Minibinder design against a Lewinellaceae thioredoxin

The target is the thiol reductase thioredoxin from Lewinellaceae.

Target sequence: MNNRAPYRLFEGNSMSPIISESEEKPVVLLFTAEWLGSAHILETFFKELAPEYPKLVIYKVDVDSNQDLPTQFGISQVPTTVFLRDGEIREYVLGVLSKRKLRQKFQNLLDES

Starting binder sequence: SPEDRYRGLRPEDRGEVEEMRDRLRELVRTSTDPEKRRIRRLRASLYTYALDNPDQPRDWDGIREGYAALAA

A model of the two together, with the target as the first chain:
Amino acid sequence: MNNRAPYRLFEGNSMSPIISESEEKPVVLLFTAEWLGSAHILETFFKELAPEYPKLVIYKVDVDSNQDLPTQFGISQVPTTVFLRDGEIREYVLGVLSKRKLRQKFQNLLDES
Amino acid sequence: SPEDRYRGLRPEDRGEVEEMRDRLRELVRTSTDPEKRRIRRLRASLYTYALDNPDQPRDWDGIREGYAALAA
Repeated sequence: MNNRAPYRLFEGNSMSPIISESEEKPVVLLFTAEWLGSAHILETFFKELAPEYPKLVIYKVDVDSNQDLPTQFGISQVPTTVFLRDGEIREYVLGVLSKRKLRQKFQNLLDES
Repeated sequence: SPEDRYRGLRPEDRGEVEEMRDRLRELVRTSTDPEKRRIRRLRASLYTYALDNPDQPRDWDGIREGYAALAA
């Protein structure tokens, strides 16, 4: 059984390790805040889907405790989901997504040639 | 709100964003510092995505402010 946490808090201040990691496996970043009620629904979908996608690296970025990353990505609102592959932003989604749309975006990120 | 500090890309600003993207792409080709090259490449991809999705509101002041340091 895989004991690795499939969805985890990003604790660093630099985008460089995220960019480097995305050159090996696609990366998904969820920018959110603990006090934001609408984000709880989206986080539930992330927790449910993440085990289905072990080839993705999935991070939560807490915008209250991480002030550097949101600025570097130009984040205008939370929740926002950023999809990275090969050191580049592939998609940048504002607001809450349905579970079906989130699954579709995870699959699309993996299927890019 | 009518005073939305987070707004879409105005048509008159497209040229500036294209120039920022193109400058960072050029610097990626000449960068010898791997960390700077990665960050410049990522930021150029953010500008590309913004140009392709002009109606999405963004923190444009934050995006512009970070550019000068990367383009130096």

All structures and binding effects described here come from computation, not from measurement.

The first mutant combines R38P and P57R, and scores far below the starting design. Binder Arg38 lies against target Ile19 and Ser20, while binder Pro57 meets target Leu94 and forms a backbone hydrogen bond to Ser76. Neither replacement keeps these contacts, and the binder shifts. Proline may distort the binder's second helix, though either swap could be responsible.

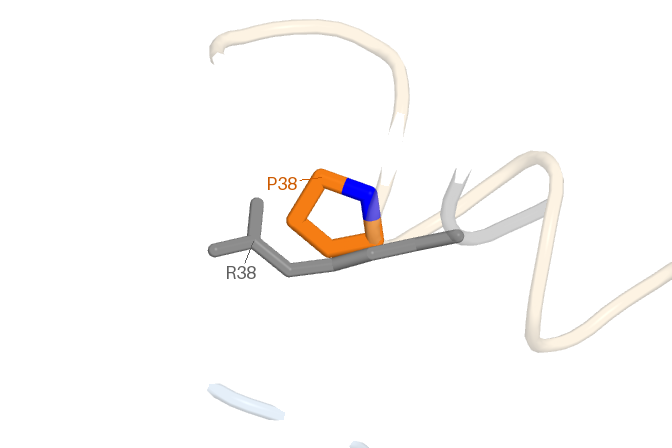
R38P with the old binder overlaid on the new pose, old side chain gray and new orange; target residues, blue in close-ups, are too distant to appear. The close-ups each come from a single predicted structure, whose polar contacts are dashed; the description keeps to bonds found in a majority of the models.

With L46F and Y49L, the binder is less likely to bind, by the model. Phe46 loses target Phe73. Binder Tyr49 spans the target strand from Ile89 to Tyr92 and hydrogen-bonds to the Tyr92 backbone, whereas leucine reaches only Arg90 and Glu91 and has no hydroxyl to offer.

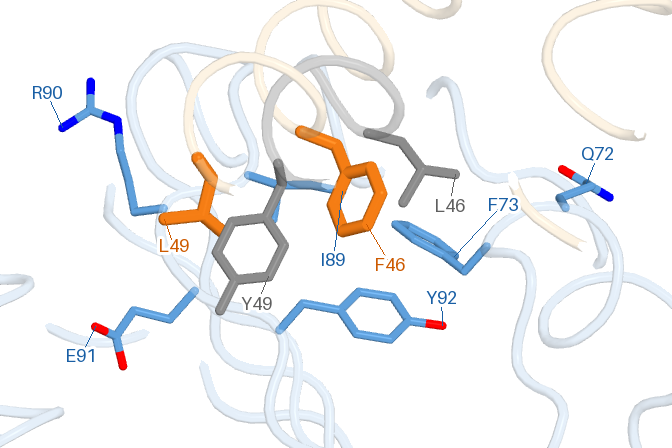
L46F and Y49L beside target Phe73 and Ile89 through Tyr92.

Pairing L42I with S45V is computed to be strongly unfavorable. Binder Leu42 normally sits among target Met15, Ile19, Phe73 and Ile89, and binder Ser45 hydrogen-bonds to the Ile89 backbone. The mutant cannot be placed reliably. Both new side chains branch close to the backbone, which may suit this closely fitted helix poorly.

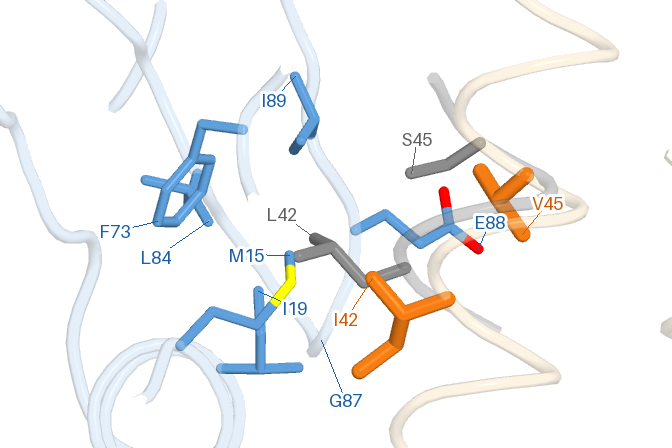
L42I and S45V with target Met15, Ile19, Phe73 and Ile89.

L42I alone underperforms the starting design in silico. Isoleucine keeps target Met15, Ile19 and Ile89 but trades Phe73 for Leu84 and Gly87, and binder Gln56 loses its hydrogen bond to target Tyr92. Since leucine and isoleucine are equal in size, shape appears to matter here. The milder loss also suggests that S45V adds harm in the preceding pair.

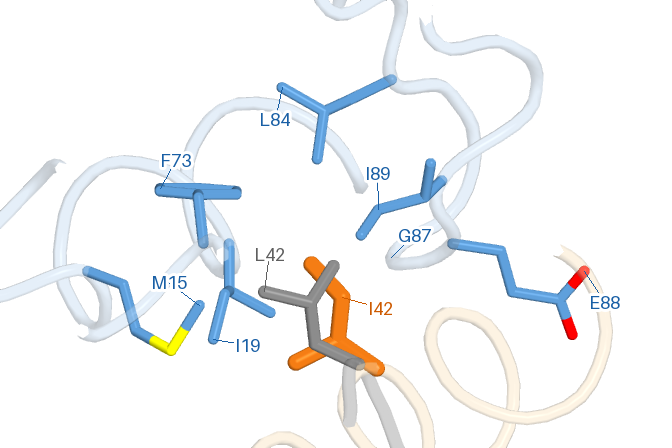
L42I among target Met15, Ile19, Phe73, Leu84 and Gly87.

The swap R38E makes binding much less likely, by the model. The arginine's contacts with target Ile19 and Ser20 give way to no dependable binding arrangement. Glutamate is shorter and would bring a negative charge near target Glu23, so repulsion is a plausible contributor.

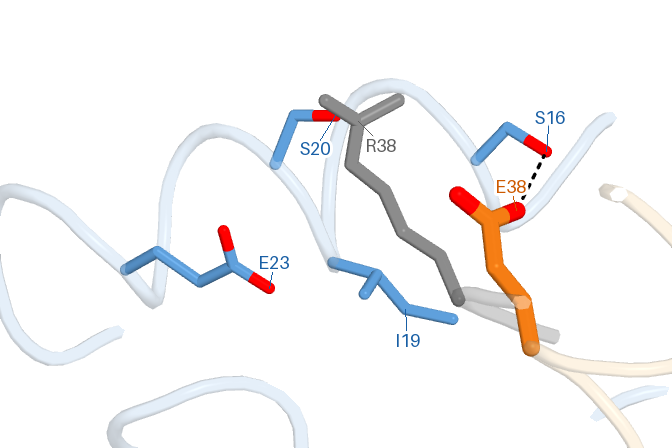
R38E near target Ser16, Ile19, Ser20 and Glu23.

A mutant carrying R41E and L42N scores far below the starting design. Binder Arg41 ordinarily forms a salt bridge with target Glu88 and a hydrogen bond to the Asp86 backbone, but the mutant's placement is uncertain. Like charges facing each other and a polar asparagine in the hydrophobic patch could both contribute.

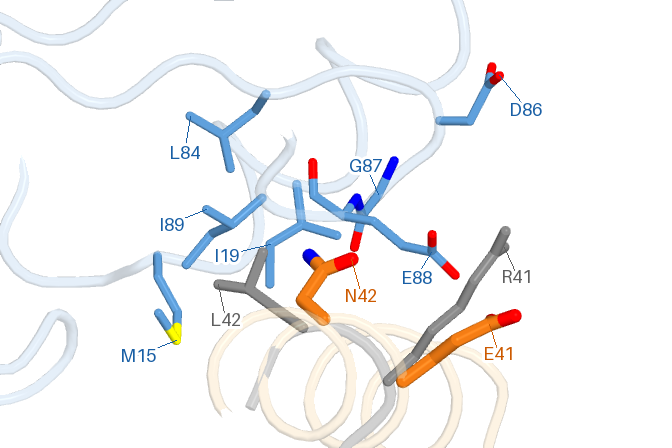
R41E and L42N overlaid on the earlier pose, with target Met15, Ile19, Asp86 and Glu88.

R41M is computed to be unfavorable. Methionine only grazes target Asp86 and Gly87, replacing neither the salt bridge to Glu88 nor the backbone hydrogen bond. A long side chain seems insufficient without arginine's charged, hydrogen-bonding tip.

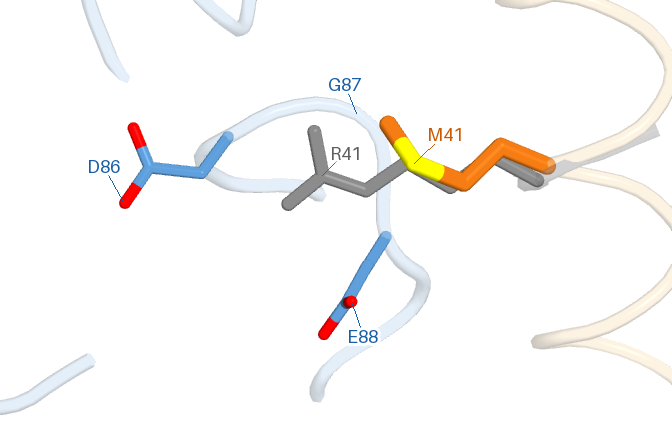
R41M beside target Asp86, Gly87 and Glu88.

The I39L mutant outperforms the starting design in silico and becomes the current lead. Binder Ile39 only brushes target Met15 and Ile19, while leucine settles against Met15. Nearby, binder Glu35 gains a hydrogen bond to target Ser16 and binder Arg38 reaches target Glu23, although binder Leu46 loses target Tyr92. Moving the branch away from the backbone probably lets the binder and target helices fit together better.

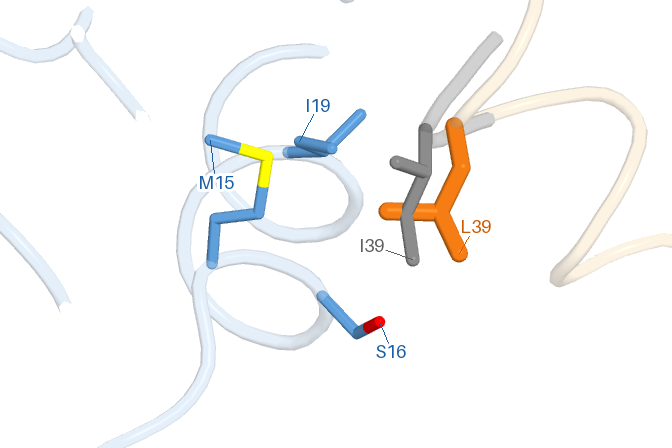
I39L with target Met15, Ser16 and Ile19.

Added to this lead, L46F scores below it. Binder Leu46 rests on target Phe73, but phenylalanine contacts Ile89 and Tyr92 instead, and binder Ile63 loses target Gly74. The earlier mutant containing L46F also gives up Phe73, suggesting that the larger ring cannot occupy leucine's place.

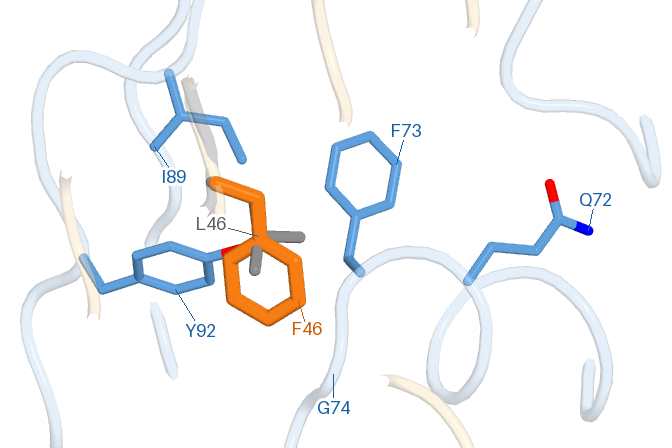
L46F among target Phe73, Gly74, Ile89 and Tyr92.

R38H underperforms the current lead by a wide margin in silico. Histidine keeps target Ile19 and hydrogen-bonds to Ser16, but no longer reaches Ser20 or Glu23. Binder Glu35 meanwhile loses its own bond to target Ser16. The smaller, polar ring may cover too little of the target helix.

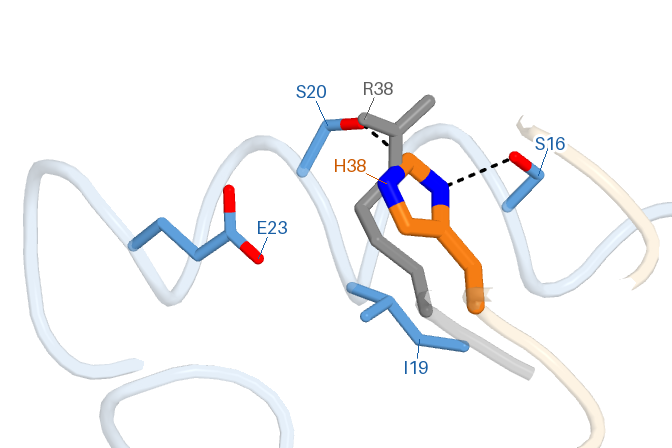
R38H near target Ser16, Ile19, Ser20 and Glu23.

Together, Q56F and E65L are computed to be favorable, and both join I39L in the current lead. In the binder loop, Phe56 gives up glutamine's hydrogen bond to the target Tyr92 backbone and lies against Tyr92 and Leu94. Binder Leu65 makes firmer contact with target Thr71 than glutamate does. Added nonpolar contact is a likely explanation, but the separate contributions are unknown.

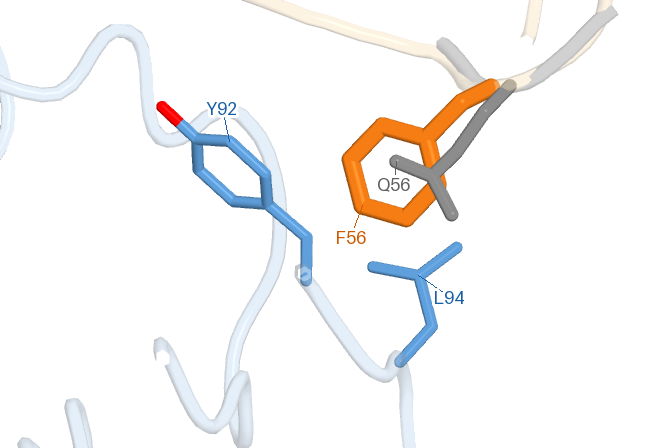
Q56F beside target Tyr92 and Leu94.

D59H leaves the binder far less likely to bind, by the model. Binder Asp59 nestles against target Gly74, with a hydrogen bond between their backbones, while histidine holds no lasting contact. Binder Tyr6 also loses target Ser76. Because the lost bond belongs to the backbone, aspartate may act by maintaining the shape of the loop.

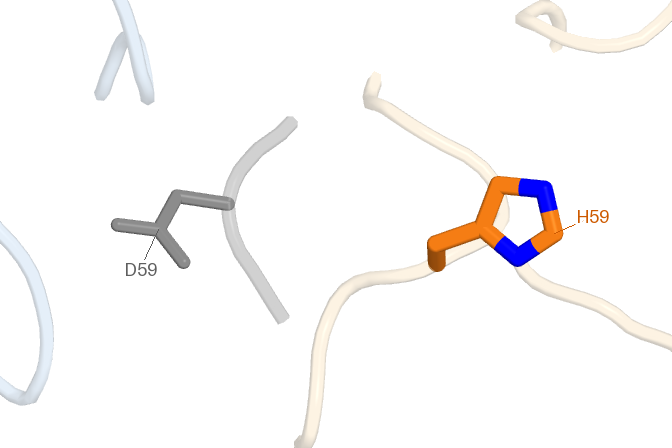
D59H with the old binder overlaid on the new pose and no target residue near enough to draw.

The R38F mutant scores about level with the current lead, which keeps Arg38. Phenylalanine retains target Ile19 and exchanges Ser20 and Glu23 for Met15, Ile18 and Gly87. Binder Leu42 in turn loses target Met15 and Ile19, so gains and losses may cancel. Position 38 apparently can do without positive charge if its side chain supplies enough nonpolar surface.

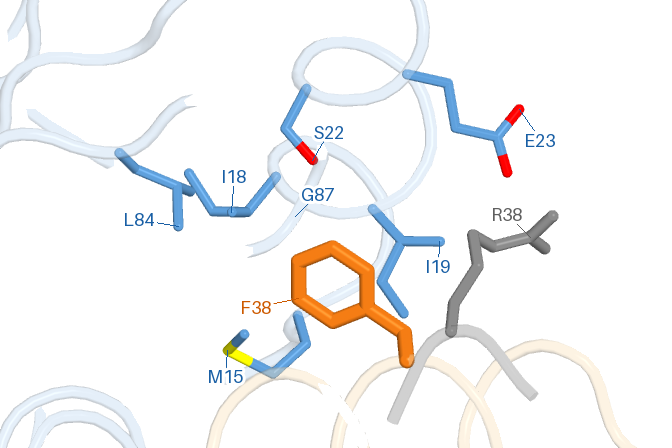
R38F among target Met15, Ile18, Ile19, Glu23 and Gly87.

In silico, R41L underperforms the current lead. Leucine makes only glancing contact with target Gly87 and Glu88, and the salt bridge disappears. Along with R41M, this points to charge pairing as the useful feature of binder Arg41.

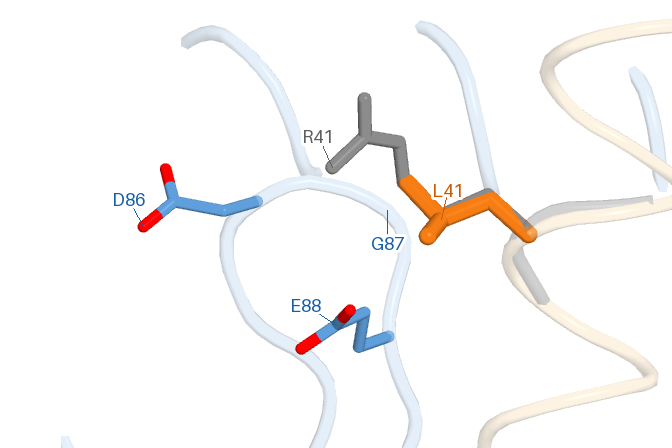
R41L with target Asp86, Gly87 and Glu88.

R58M scores above the current lead and is carried forward. Both arginine and methionine lean on target Tyr92 from the binder loop, and elsewhere binder Leu42 gains contact with target Phe73. An uncharged side chain may suit this aromatic neighborhood, although the local contacts do little to explain the gain.

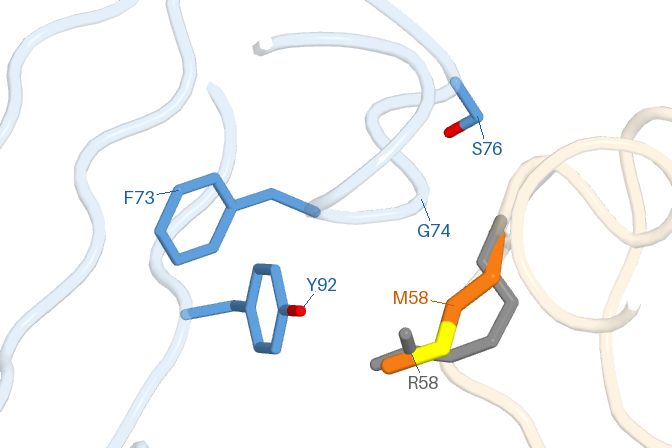
R58M near target Phe73, Gly74, Ser76 and Tyr92.

The combination of E35G and R43L is computed to be unfavorable. Glycine removes the hydrogen bond to target Ser16, and Leu43 loses arginine's faint contact with target Gln72. A new salt bridge from binder Arg38 to target Glu23 does not make up the difference. Glycine may also loosen the binder helix, but neither swap is tested alone.

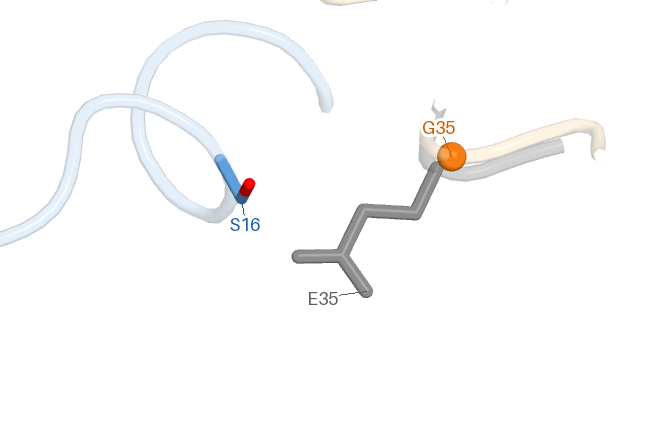
E35G beside target Ser16.

With Y49F and F56I, the model finds binding less likely than for the current lead. Phe49 stays on the target strand, trading Arg90 for Ile89, but loses the hydrogen bond to the Tyr92 backbone. Ile56 still touches target Tyr92 and Leu94. The missing hydroxyl at 49 and the missing ring at 56 are both possible causes.

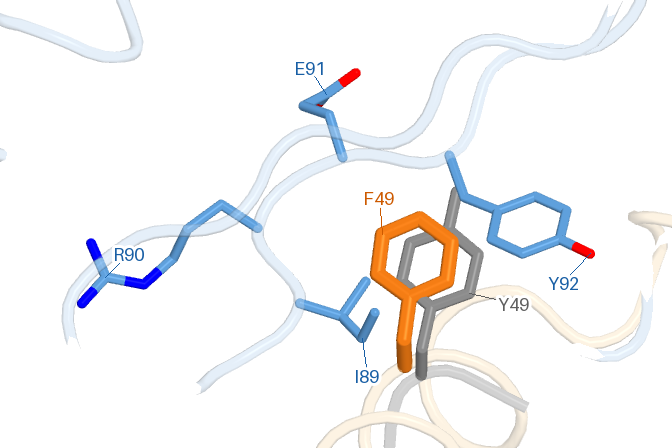
Y49F along target Ile89, Arg90, Glu91 and Tyr92.

F56L scores below the current lead. Leucine meets the same target residues, Tyr92 and Leu94, while contacts elsewhere rearrange, including the loss of target Met15 by binder Leu39. This single swap suggests that a broad aromatic face serves position 56 better than a smaller aliphatic group.

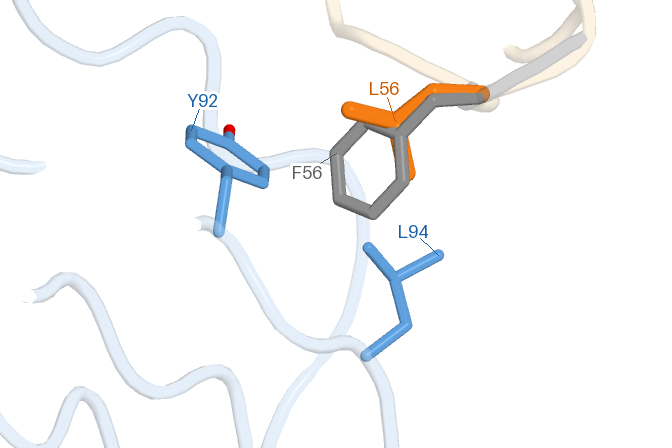
F56L with target Tyr92 and Leu94.

Combining S45H and L46D is computed to be highly unfavorable. In the current lead, Ser45 hydrogen-bonds to the target Ile89 backbone and Leu46 covers target Phe73 and Ile89. The mutant yields no trustworthy complex. Histidine may crowd the strand, and aspartate would put a charge against hydrophobic side chains.

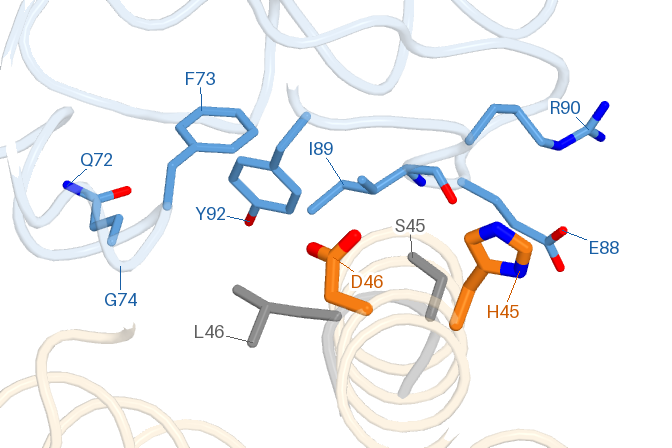
S45H and L46D overlaid on the earlier pose, with target Phe73, Glu88, Ile89 and Tyr92.

The best design overall carries I39L, Q56F, R58M and E65L. It scores far above the starting design, and its interface is predicted with confidence.

Final binder sequence: SPEDRYRGLRPEDRGEVEEMRDRLRELVRTSTDPEKRRLRRLRASLYTYALDNPDFPMDWDGIRLGYAALAA

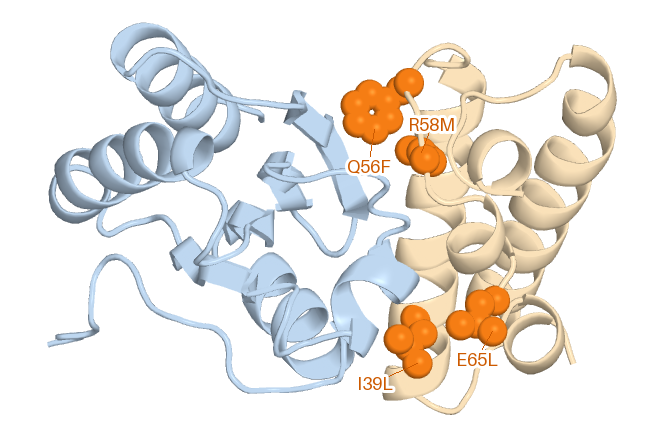
The final complex, with the target pale blue, the binder pale orange and the side chains changed from the start as orange spheres.

The predictions favor a binder helix that presents Leu39, Leu42 and Leu46 to the hydrophobic patch of target Met15, Ile19, Phe73 and Ile89. Shape matters, with leucine preferred over isoleucine at 39 and 42 and over phenylalanine at 46. Around this core, binder Arg41 supplies a positive charge for target Glu88, and position 38 accepts arginine or phenylalanine against target Ile19. Binder Glu35, Ser45 and Tyr49 hydrogen-bond to target Ser16, Ile89 and Tyr92, respectively, and appear worth keeping, though the evidence comes only from paired swaps.

In the binder loop, the predictions favor aromatic Phe56 and nonpolar Met58 against target Tyr92, and Asp59 beside target Gly74. Binder Pro57 holds target Ser76 and Leu94 but is never changed alone. Support for binder Leu65 is weaker, since it arrives with Phe56 and is not among the final contacts. The choices the model disfavors most are glutamate or histidine at 38, histidine at 59, and the pairs that put proline into the helix, polar residues at 42 or 46, or larger side chains at 45. Nonpolar replacements for Arg41 carry a smaller but clear predicted cost.